# Mutating a minibinder against a PadR family regulator

The surface this binder covers combines helices carrying charged groups and a tyrosine, strands presenting tryptophan, valine and arginine, and a glycine-rich loop. It belongs to a PadR family transcriptional regulator from a Gemmatimonadota bacterium.

Target sequence: MADAYHIGEFEQLVLLASLRLEETAYGIEIRRVLQEEGQRSVSRGALYKTLDRLCDKHMLEWEVSDSTPERGGLPRRRFRVTPDGVTALRRSKQTLARLWDGLEEVLG

Starting minibinder, 89 residues: SSFEKFKKLLEGFAEALKEELGITAKIELDEEKESGTIFLERDGDVKARLTFPAKKAEIVDRLIDFVVDSPGLVTEEALVNYYKEIAGE

Predicted complex (target, then binder):
């Protein structure tokens, strides 16, 4: 079976963007951060499928926003990274660190 | 509850339709079937109806984002076409 905490590269980016946004992690803002900070085009479909998959994995969850409006208080899904999502990110970082170790002459 | 979250999202969608597109929308909830329908009205006439299963509340969220992401650029026709596309996924 696959590792319970395994996440793909895009899933990792979505979780990181969600953490950076804290209380403003709406889908539209997550997409904006990924495009601006990640310097890449992000389709809405790819993002929404990934958000749903992370929710199915219990690494992400959401509630309906009631206030703090960018556009007049519209209710929308506000996402939050769960403790399992944080664990998945830590494991991914640790795996990369172990494989990166000793390659500085080639990779910098 | 999940149905209450769904109801709140539908209310948000109706508000977005009014604020961004000037479209009056009426909501009809069917708690027994766990679904909701939004009727798009203009001049007292129903011009479109969009039905959502409560278990697919993400469709409503995608429509809200579609409407608010490009203010002034989304038409009623484009919205209905987008709904048909994502509801058929």
């Amino acid at each position: 079976m696959a590792d319970a905490y395994h996440i793909g590269e895009f899933e990792q980016l979505v979780l990181l963007a969600s953490l950076r946004l804290e209380e403003t992690a709406y889908g539209i803002e997550i997409r904006r951060v990924l495009q601006e900070e990640g310097q890449r085009s992000v389709s809405r479909g790819a993002l929404y499928k990934t958000l749903d998959r992370l929710c199915d994995k219990h690494m992400l969850e959401w509630e309906v926003s009631d206030s703090t409006p960018e556009r007049g208080g519209l209710p929308r899904r506000r996402f939050r990274v769960t403790p399992d999502g944080v664990t998945a990110l830590r494991r991914s970082k640790q795996t990369l660190a172990r494989l990166w170790d000793g390659l500085e002459e080639v990779l910098g | 509850s999940s149905f209450e979250k769904f109801k709140k999202l539908l209310e948000g969608f109706a508000e977005a339709l009014k604020e961004e597109l000037g479209i009056t929308a009426k909501i009809e909830l069917d708690e027994e079937k766990e679904s909701g329908t939004i009727f798009l009205e203009r001049d007292g006439d129903v011009k479109a109806r969009l039905t959502f299963p409560a278990k697919k509340a993400e469709i409503v969220d995608r429509l809200i984002d579609f409407v608010v992401d490009s203010p002034g650029l989304v038409t009623e026709e484009a919205l209905v076409n987008y709904y048909k596309e994502i509801a058929g996924e």

Nothing here is measured; every structure and every effect on binding is a prediction.

At the start, the binder's first helix lies against target W62, V64, L74, P75 and R77, while its second helix meets target R44, Y48 and R77. Each round mutates the current lead, meaning the best design so far. Mutations always belong to the binder, and target residues are labelled as such.

## Round 1: E15Q and E19K

Problem: Neither E15 nor E19, both in the first helix, keeps a steady hold on the target. Do E15Q and E19K help or hurt?

Solution: They help predicted binding greatly, and this variant becomes the current lead. Q15 rests against target L74, and K19 grazes target G72. These modest contacts hardly explain so large a gain, and neither mutation can be credited alone.

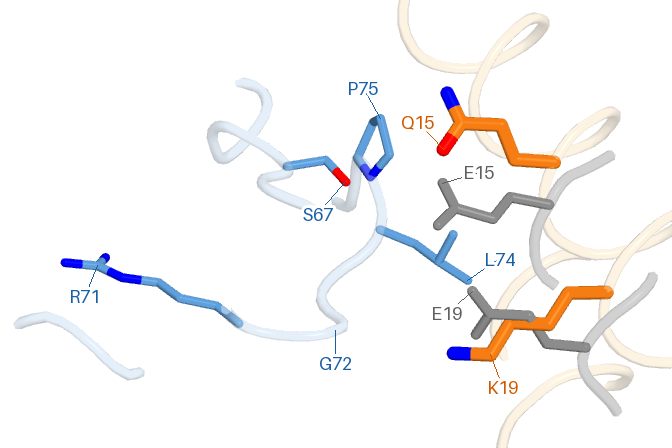
E15Q and E19K near target G72, L74 and P75, with old side chains gray, new ones orange and target residues blue. Each close-up shows one of several predicted models, with close polar atoms joined by dashes; a bond that most other predictions lack is treated as absent in the text.

## Round 2: K8A, G12N, D65Y and D69Q

Problem: In the first helix, K8 touches target V64, and G12 skims target L74 and P75. In the second, D65 hydrogen-bonds to target Y48 and pairs with target R76, while D69 meets target I28. Do K8A, G12N, D65Y and D69Q undermine the current lead?

Solution: Yes, they severely undermine its predicted binding. No reliable pose emerges, though losing the polar bonds of D65 is one plausible cause.

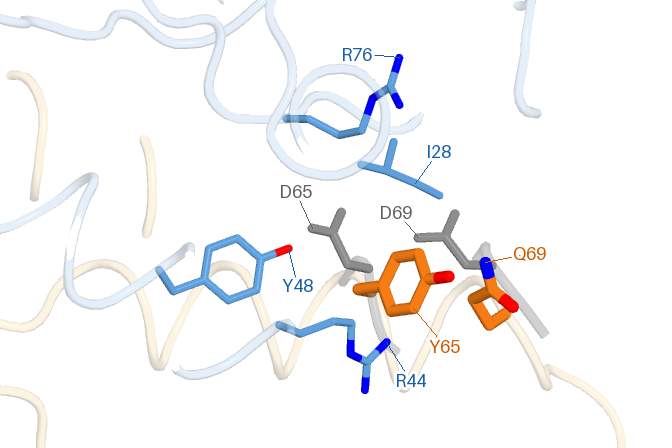
D65Y and D69Q with target I28, R44, Y48 and R76.

## Round 3: K5R and Q15E

Problem: In the first helix, K5 lies against target W62 and V64, and Q15 against target L74. What is the net effect of K5R and Q15E?

Solution: A large net loss in predicted binding. R5 touches target W62 and hydrogen-bonds to its backbone but lacks the contact with target V64, while E15 moves to target P75. These small rearrangements leave the size of the loss unexplained.

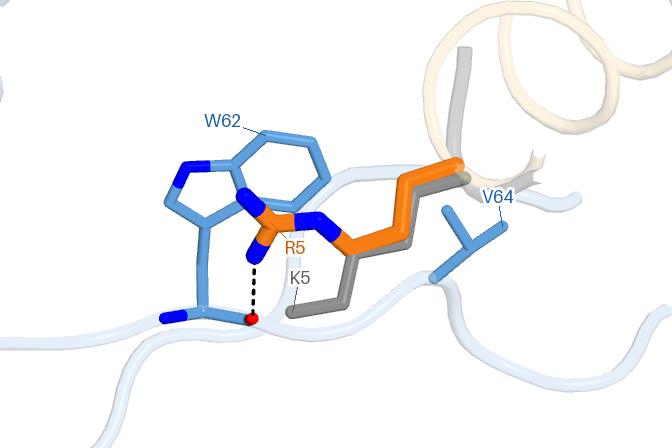
K5R with target W62 and V64.

## Round 4: A16S, E58P, D61T and R62K

Problem: A16 in the first helix brushes target L74. In the second, E58 sits near the like-charged target D52, D61 salt-bridges and hydrogen-bonds to target R77, and R62 leans on target Y48. Do A16S, E58P, D61T and R62K improve binding?

Solution: No, the variant is predicted to bind far worse, and its placement is uncertain. Proline may disturb the helix, and threonine cannot replace the charge of D61.

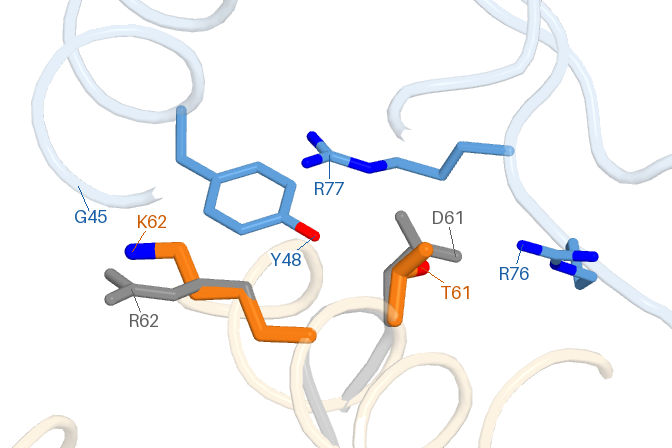
D61T and R62K with target G45, Y48, R76 and R77.

## Round 5: K5R and D69E

Problem: K5 contacts target W62 and V64, and D69 contacts target I28. Which direction does binding move with K5R and D69E?

Solution: Upward in the prediction, so both mutations join the current lead. R5 keeps lysine's contacts and adds a hydrogen bond to the backbone of target W62. E69 stays against target I28 and forms salt bridges with target R31 and R44, probably helped by glutamate's longer reach. Binder D65 also meets target I28. Either mutation, or both, could supply the gain.

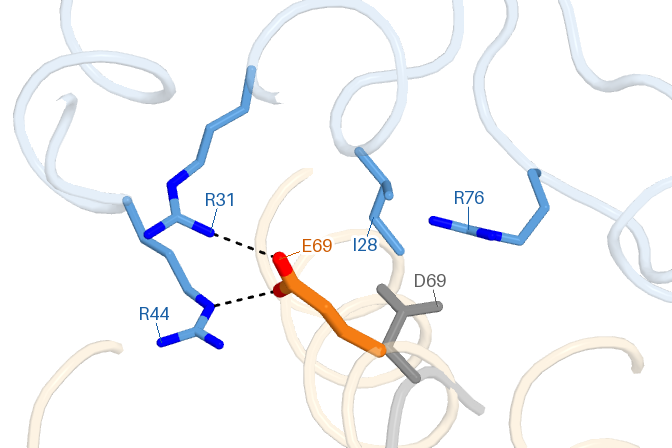
D69E with target I28, R31, R44 and R76.

## Round 6: G12S, Q15E, E58Q and N81K

Problem: G12 skims target L74 and P75, Q15 touches target L74, and E58 lies near the acidic target D52. N81, in the third helix, has no lasting target contact. Do G12S, Q15E, E58Q and N81K help or hurt?

Solution: They help predicted binding, and all are carried forward. S12 rests on target P75 and hydrogen-bonds to its backbone, E15 keeps target L74, and K81 stays clear. Q58 settles against target Y48, K49 and D52, and the backbones of binder A57 and Q58 hydrogen-bond to that aspartate. Binder A16 and A57 gain packing, while R5 and L9 lose some. Relieving charge repulsion at position 58 and adding a small hydrogen-bond donor at 12 are plausible reasons, though neither is isolated.

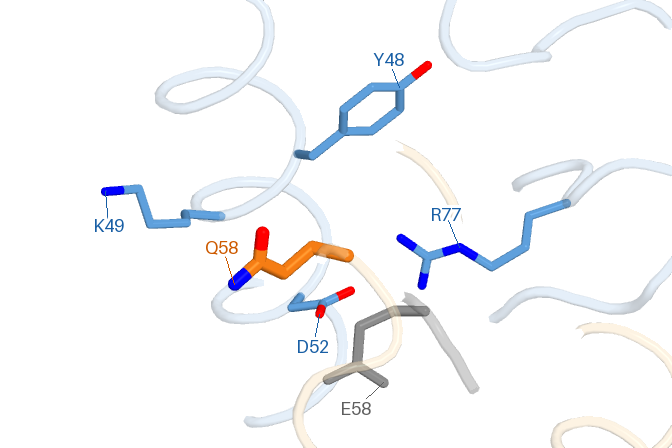
E58Q with target Y48, K49, D52 and R77.

## Round 7: R5W and L9E

Problem: R5 touches target W62 and bonds to its backbone, while L9, a helical turn away, rests on target R77. Do R5W and L9E undermine the current lead?

Solution: Yes, predicted binding falls steeply, with no dependable pose. Tryptophan may fit poorly where flexible arginine lies, and glutamate gives up leucine's nonpolar surface.

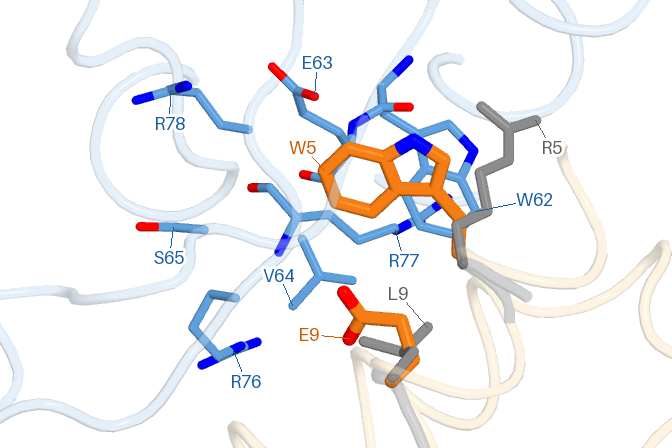
R5W and L9E with target W62, V64 and R77.

## Round 8: A57Q and D61W

Problem: In the second helix, A57 touches target R77 and bonds through its backbone to target D52. D61 meets target Y48 and salt-bridges to target R76 and R77. What is the net effect of A57Q and D61W?

Solution: A large net loss in computed binding. The pose shifts, Q57 loses steady contact, and W61 spreads over target W62, V64, P75 and R77. Binder R5 and K8 lose their hold on the strands. New contacts, including one between binder R62 and target D52, apparently cannot repay the lost charge pairing.

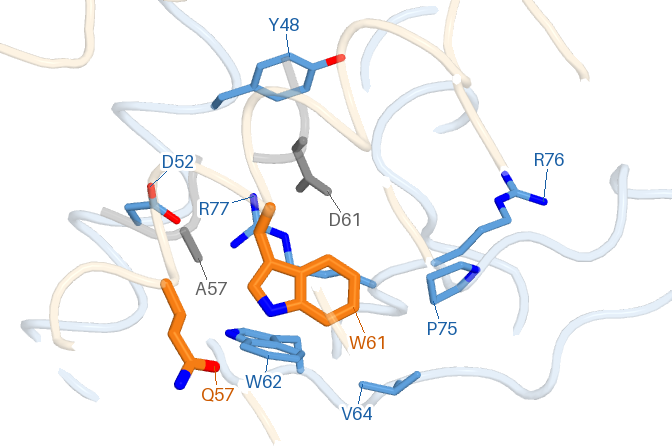
D61W and A57Q with target D52, W62, R76 and R77.

## Round 9: F6N and K56G

Problem: F6 in the first helix only grazes target W62, as K56 in a loop does target D52. Do F6N and K56G make the binder bind better?

Solution: No, predicted binding stays about the same, and the current lead is kept. N6 still grazes target W62, and G56 has no stable contact. Binder K55 gains a salt bridge with target D56, perhaps offsetting contacts lost by binder A57 and Q58. Both mutated positions seem peripheral.

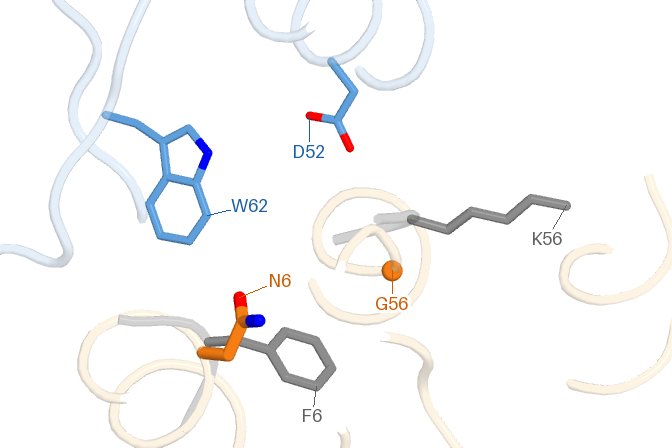
F6N and K56G with target D52 and W62.

## Round 10: F6L and L9F

Problem: F6 lightly touches target W62, and L9 lies against target R77. Which way does binding move with F6L and L9F?

Solution: Sharply downward, as modelled. L6 loses touch, while F9 reaches target W62, V64, P75, R76 and R77. The pose shifts, separating binder A57 from target R77 and breaking the bond from binder D61's backbone to target R76. The larger ring may wedge the second helix out of place.

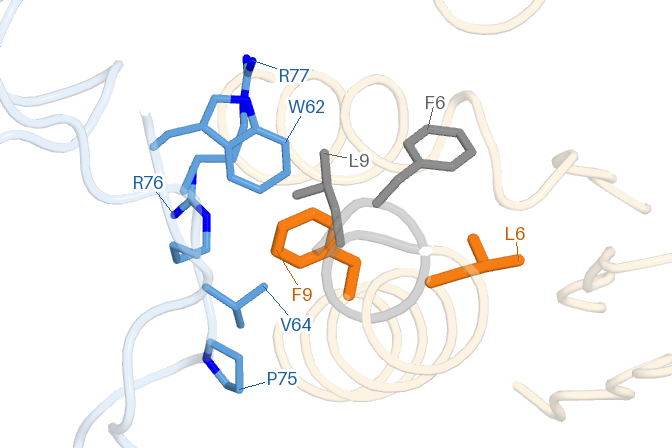
L9F and F6L with target W62, V64, P75 and R77.

## Round 11: S12D and Q58S

Problem: S12 bonds to the backbone of target P75, and Q58 nestles against target Y48, K49 and D52. Do S12D and Q58S help or hurt?

Solution: They hurt predicted binding badly, leaving no trustworthy pose. Charged aspartate cannot donate serine's hydrogen bond, and serine is probably too short to replace glutamine's packing.

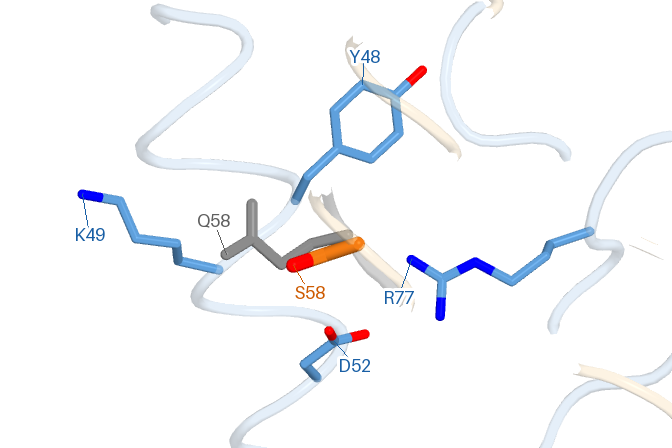
Q58S with target Y48, K49, D52 and R77.

## Round 12: R5M and E69Y

Problem: R5 hydrogen-bonds to the backbone of target W62, and E69 pairs with target R44. Do R5M and E69Y undermine what the current lead does well?

Solution: Yes, they weaken predicted binding. M5 lies along target W62, E63 and V64, and Y69 against target I28, but neither keeps the earlier polar bond. Binder D61 also loses its bonds to target R76. Packing alone seems an inadequate substitute here.

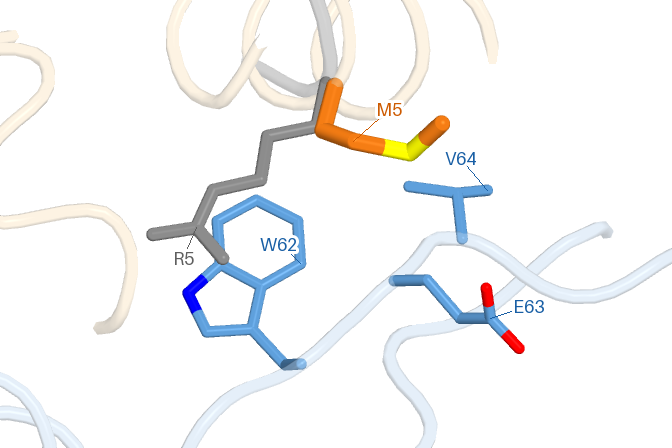
R5M with target W62, E63 and V64.

## Round 13: R62L and I64L

Problem: In the second helix, R62 touches target G45 and Y48 near the like-charged target K49, and I64 rests on target R76. What is the net effect of R62L and I64L?

Solution: A large net loss in expected binding. L62 meets target R44 and Y48, while L64 only skims target L74 and P75. Salt bridges disappear between binder D61 and target R76, and between binder E89 and target K49. Isoleucine's shape may help position target R76, although either mutation could be responsible.

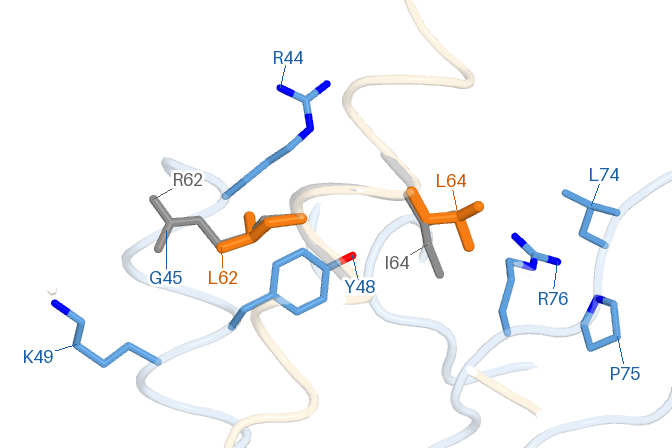
R62L and I64L with target R44, Y48, K49 and R76.

## Round 14: Q58A and V68Y

Problem: Q58 contacts target Y48, K49 and D52, while V68, farther along the second helix, brushes target R71, L74 and R76. Do Q58A and V68Y improve binding?

Solution: No, computed binding is far worse. A58 loses contact, and in a shifted pose Y68 meets target Y48 and bonds through its backbone to target R77. Binder S12 and A57 lose their hydrogen bonds. Trimming one end of the helix while enlarging the other may tilt the binder.

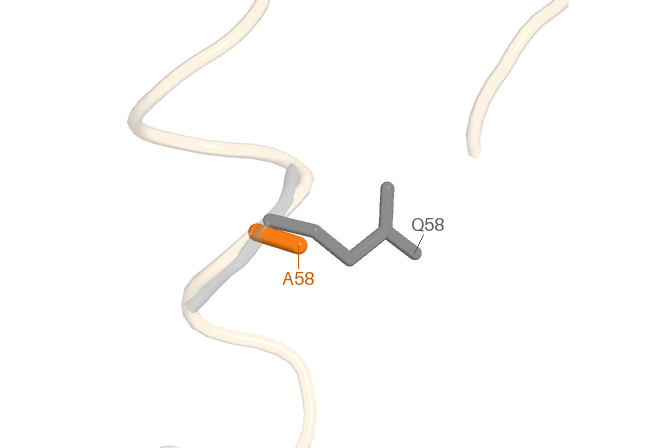
Close-up of the binder mutation Q58A.

## Round 15: R5I, K8V, L9Q and I64Y

Problem: R5, K8, L9 and I64 rest on target W62, V64, R77 and R76, respectively. Which direction does binding move with R5I, K8V, L9Q and I64Y?

Solution: Far downward in the prediction, with no well-defined pose. Reshaping both helices may spoil their fit, but the loss cannot be traced to any one mutation.

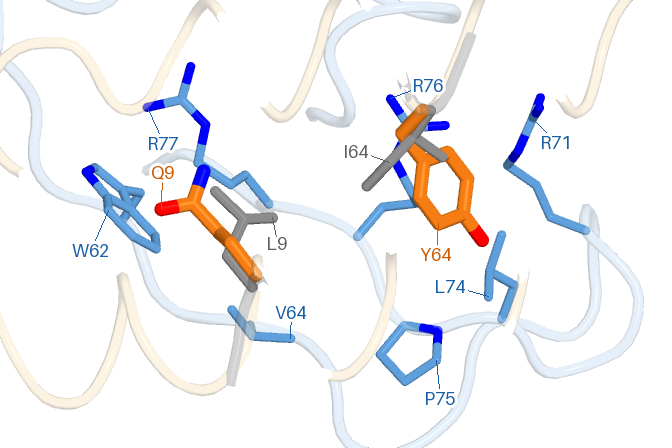
I64Y and L9Q with target W62, V64, R76 and R77.

## Round 16: A16E and D61Q

Problem: A16 touches target L74, and D61 pairs with target R76 and R77. Do A16E and D61Q help or hurt?

Solution: They hurt modelled binding greatly, and the binder cannot be placed with confidence. Neutral glutamine cannot form aspartate's salt bridges, and a charge at position 16 may suit the neighboring target leucine poorly.

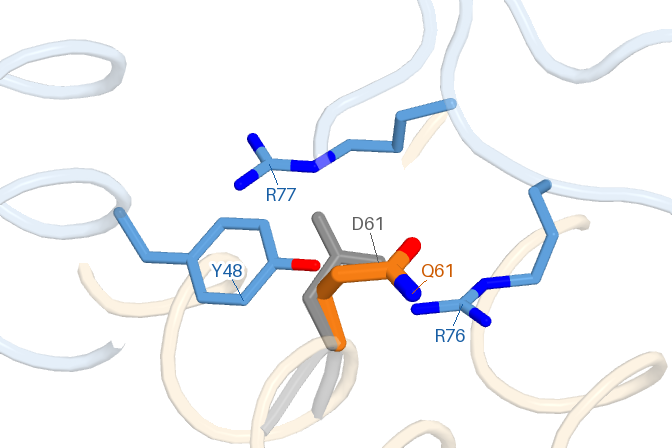
D61Q with target Y48, R76 and R77.

## Round 17: K8M, A57N, D65E and E69M

Problem: K8 touches target V64, and A57 meets target D52 and R77. D65 bonds to target R44, Y48 and R76, and E69 pairs with target R44. Do K8M, A57N, D65E and E69M undermine the current lead?

Solution: Yes, predicted binding suffers heavily. M8 and N57 keep the old contacts, with N57 adding target W62. E65 holds target R44 and Y48 but loses target R76, and M69 trades its salt bridge for contact with target I28. Reduced pairing with the target's arginines is a likely contributor.

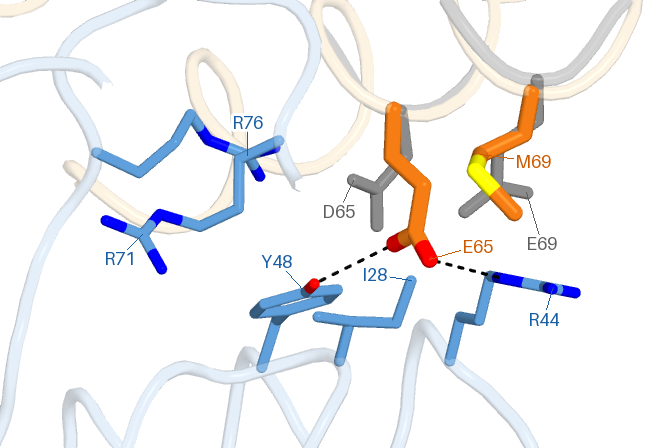
D65E and E69M with target I28, R44, Y48 and R76.

## Round 18: R5K and K8I

Problem: R5 touches target W62 and bonds to its backbone, and K8 rests on target V64. What is the net effect of R5K and K8I?

Solution: A net loss in predicted binding. K5 touches target W62 and V64 without the hydrogen bond, and I8 meets target V64 and P75. Binder L9 slides off target R77, and binder A57 loses its bond to target D52. Lysine does bond to target W62 in the starting design, so the wider rearrangement may matter too.

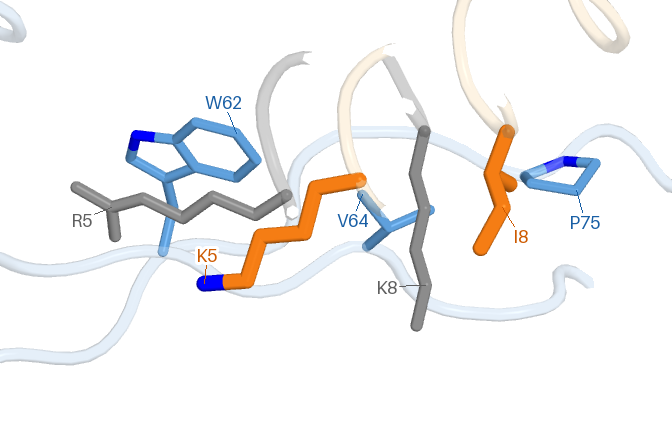
R5K and K8I with target W62, V64 and P75.

## Round 19: D61V and E69Q

Problem: D61 forms salt bridges with target R76 and R77, as E69 does with target R44. Do D61V and E69Q make the binder bind better?

Solution: No, it is predicted to bind far worse. In a different pose, V61 touches target W62, while Q69 meets target G27 and hydrogen-bonds to target I28 and Y48. Removing both negative charges probably releases the helix from the target's arginines.

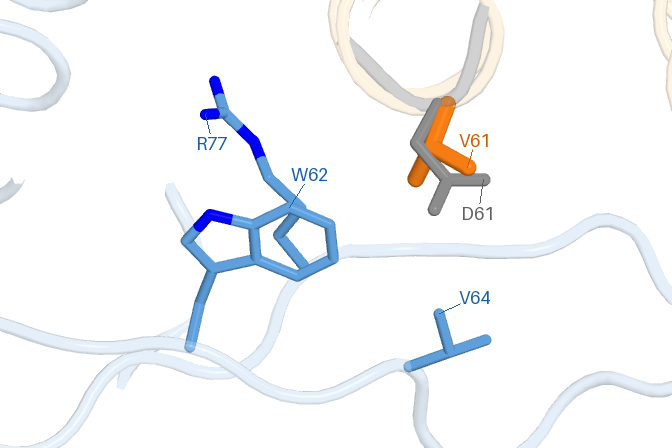
D61V with target W62, V64 and R77.

## The final design

The best design overall is the one from round 6, which is predicted to bind far better than the start and has a confidently modelled interface. It carries K5R, G12S, E19K, E58Q, D69E and N81K, with position 15 back at its original glutamate.

Final sequence: SSFERFKKLLESFAEALKKELGITAKIELDEEKESGTIFLERDGDVKARLTFPAKKAQIVDRLIDFVVESPGLVTEEALVKYYKEIAGE

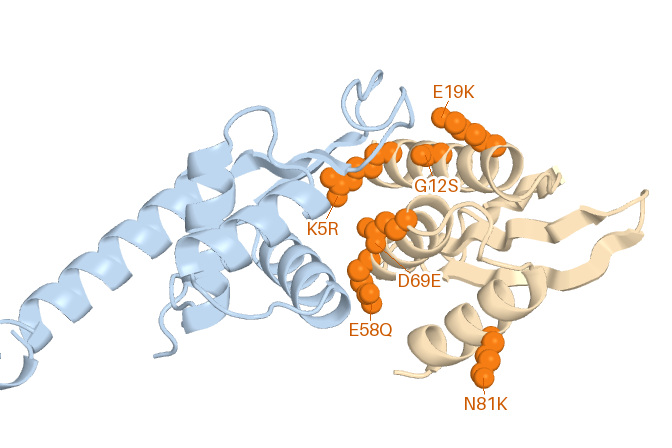
The whole final complex, with the target pale blue, the binder pale orange and side chains that differ from the start as orange spheres.

## What does this target want from a binder?

Because the mutations come in groups, the preferences at single positions are inferences. Most consistently, the predictions favor an acidic stripe along the binder's second helix: D61 for target R76 and R77, D65 for target R44, Y48 and R76, and E69 for target R44. Beside target D52 they favor small A57 and neutral Q58, with R62 against target Y48 and I64 against target R76.

On the first helix, they favor R5 bonding to the backbone of target W62, K8 along target V64, L9 on target R77, a small donor such as S12 for target P75, and compact A16 by target L74. Binder positions 6 and 56 appear more tolerant.

The predictions argue against neutralizing the acidic stripe, placing an acid beside target D52, or adding aromatic bulk at binder positions 9, 61 and 68. Such rings find new contacts, but each accompanies a shifted pose and much weaker predicted binding.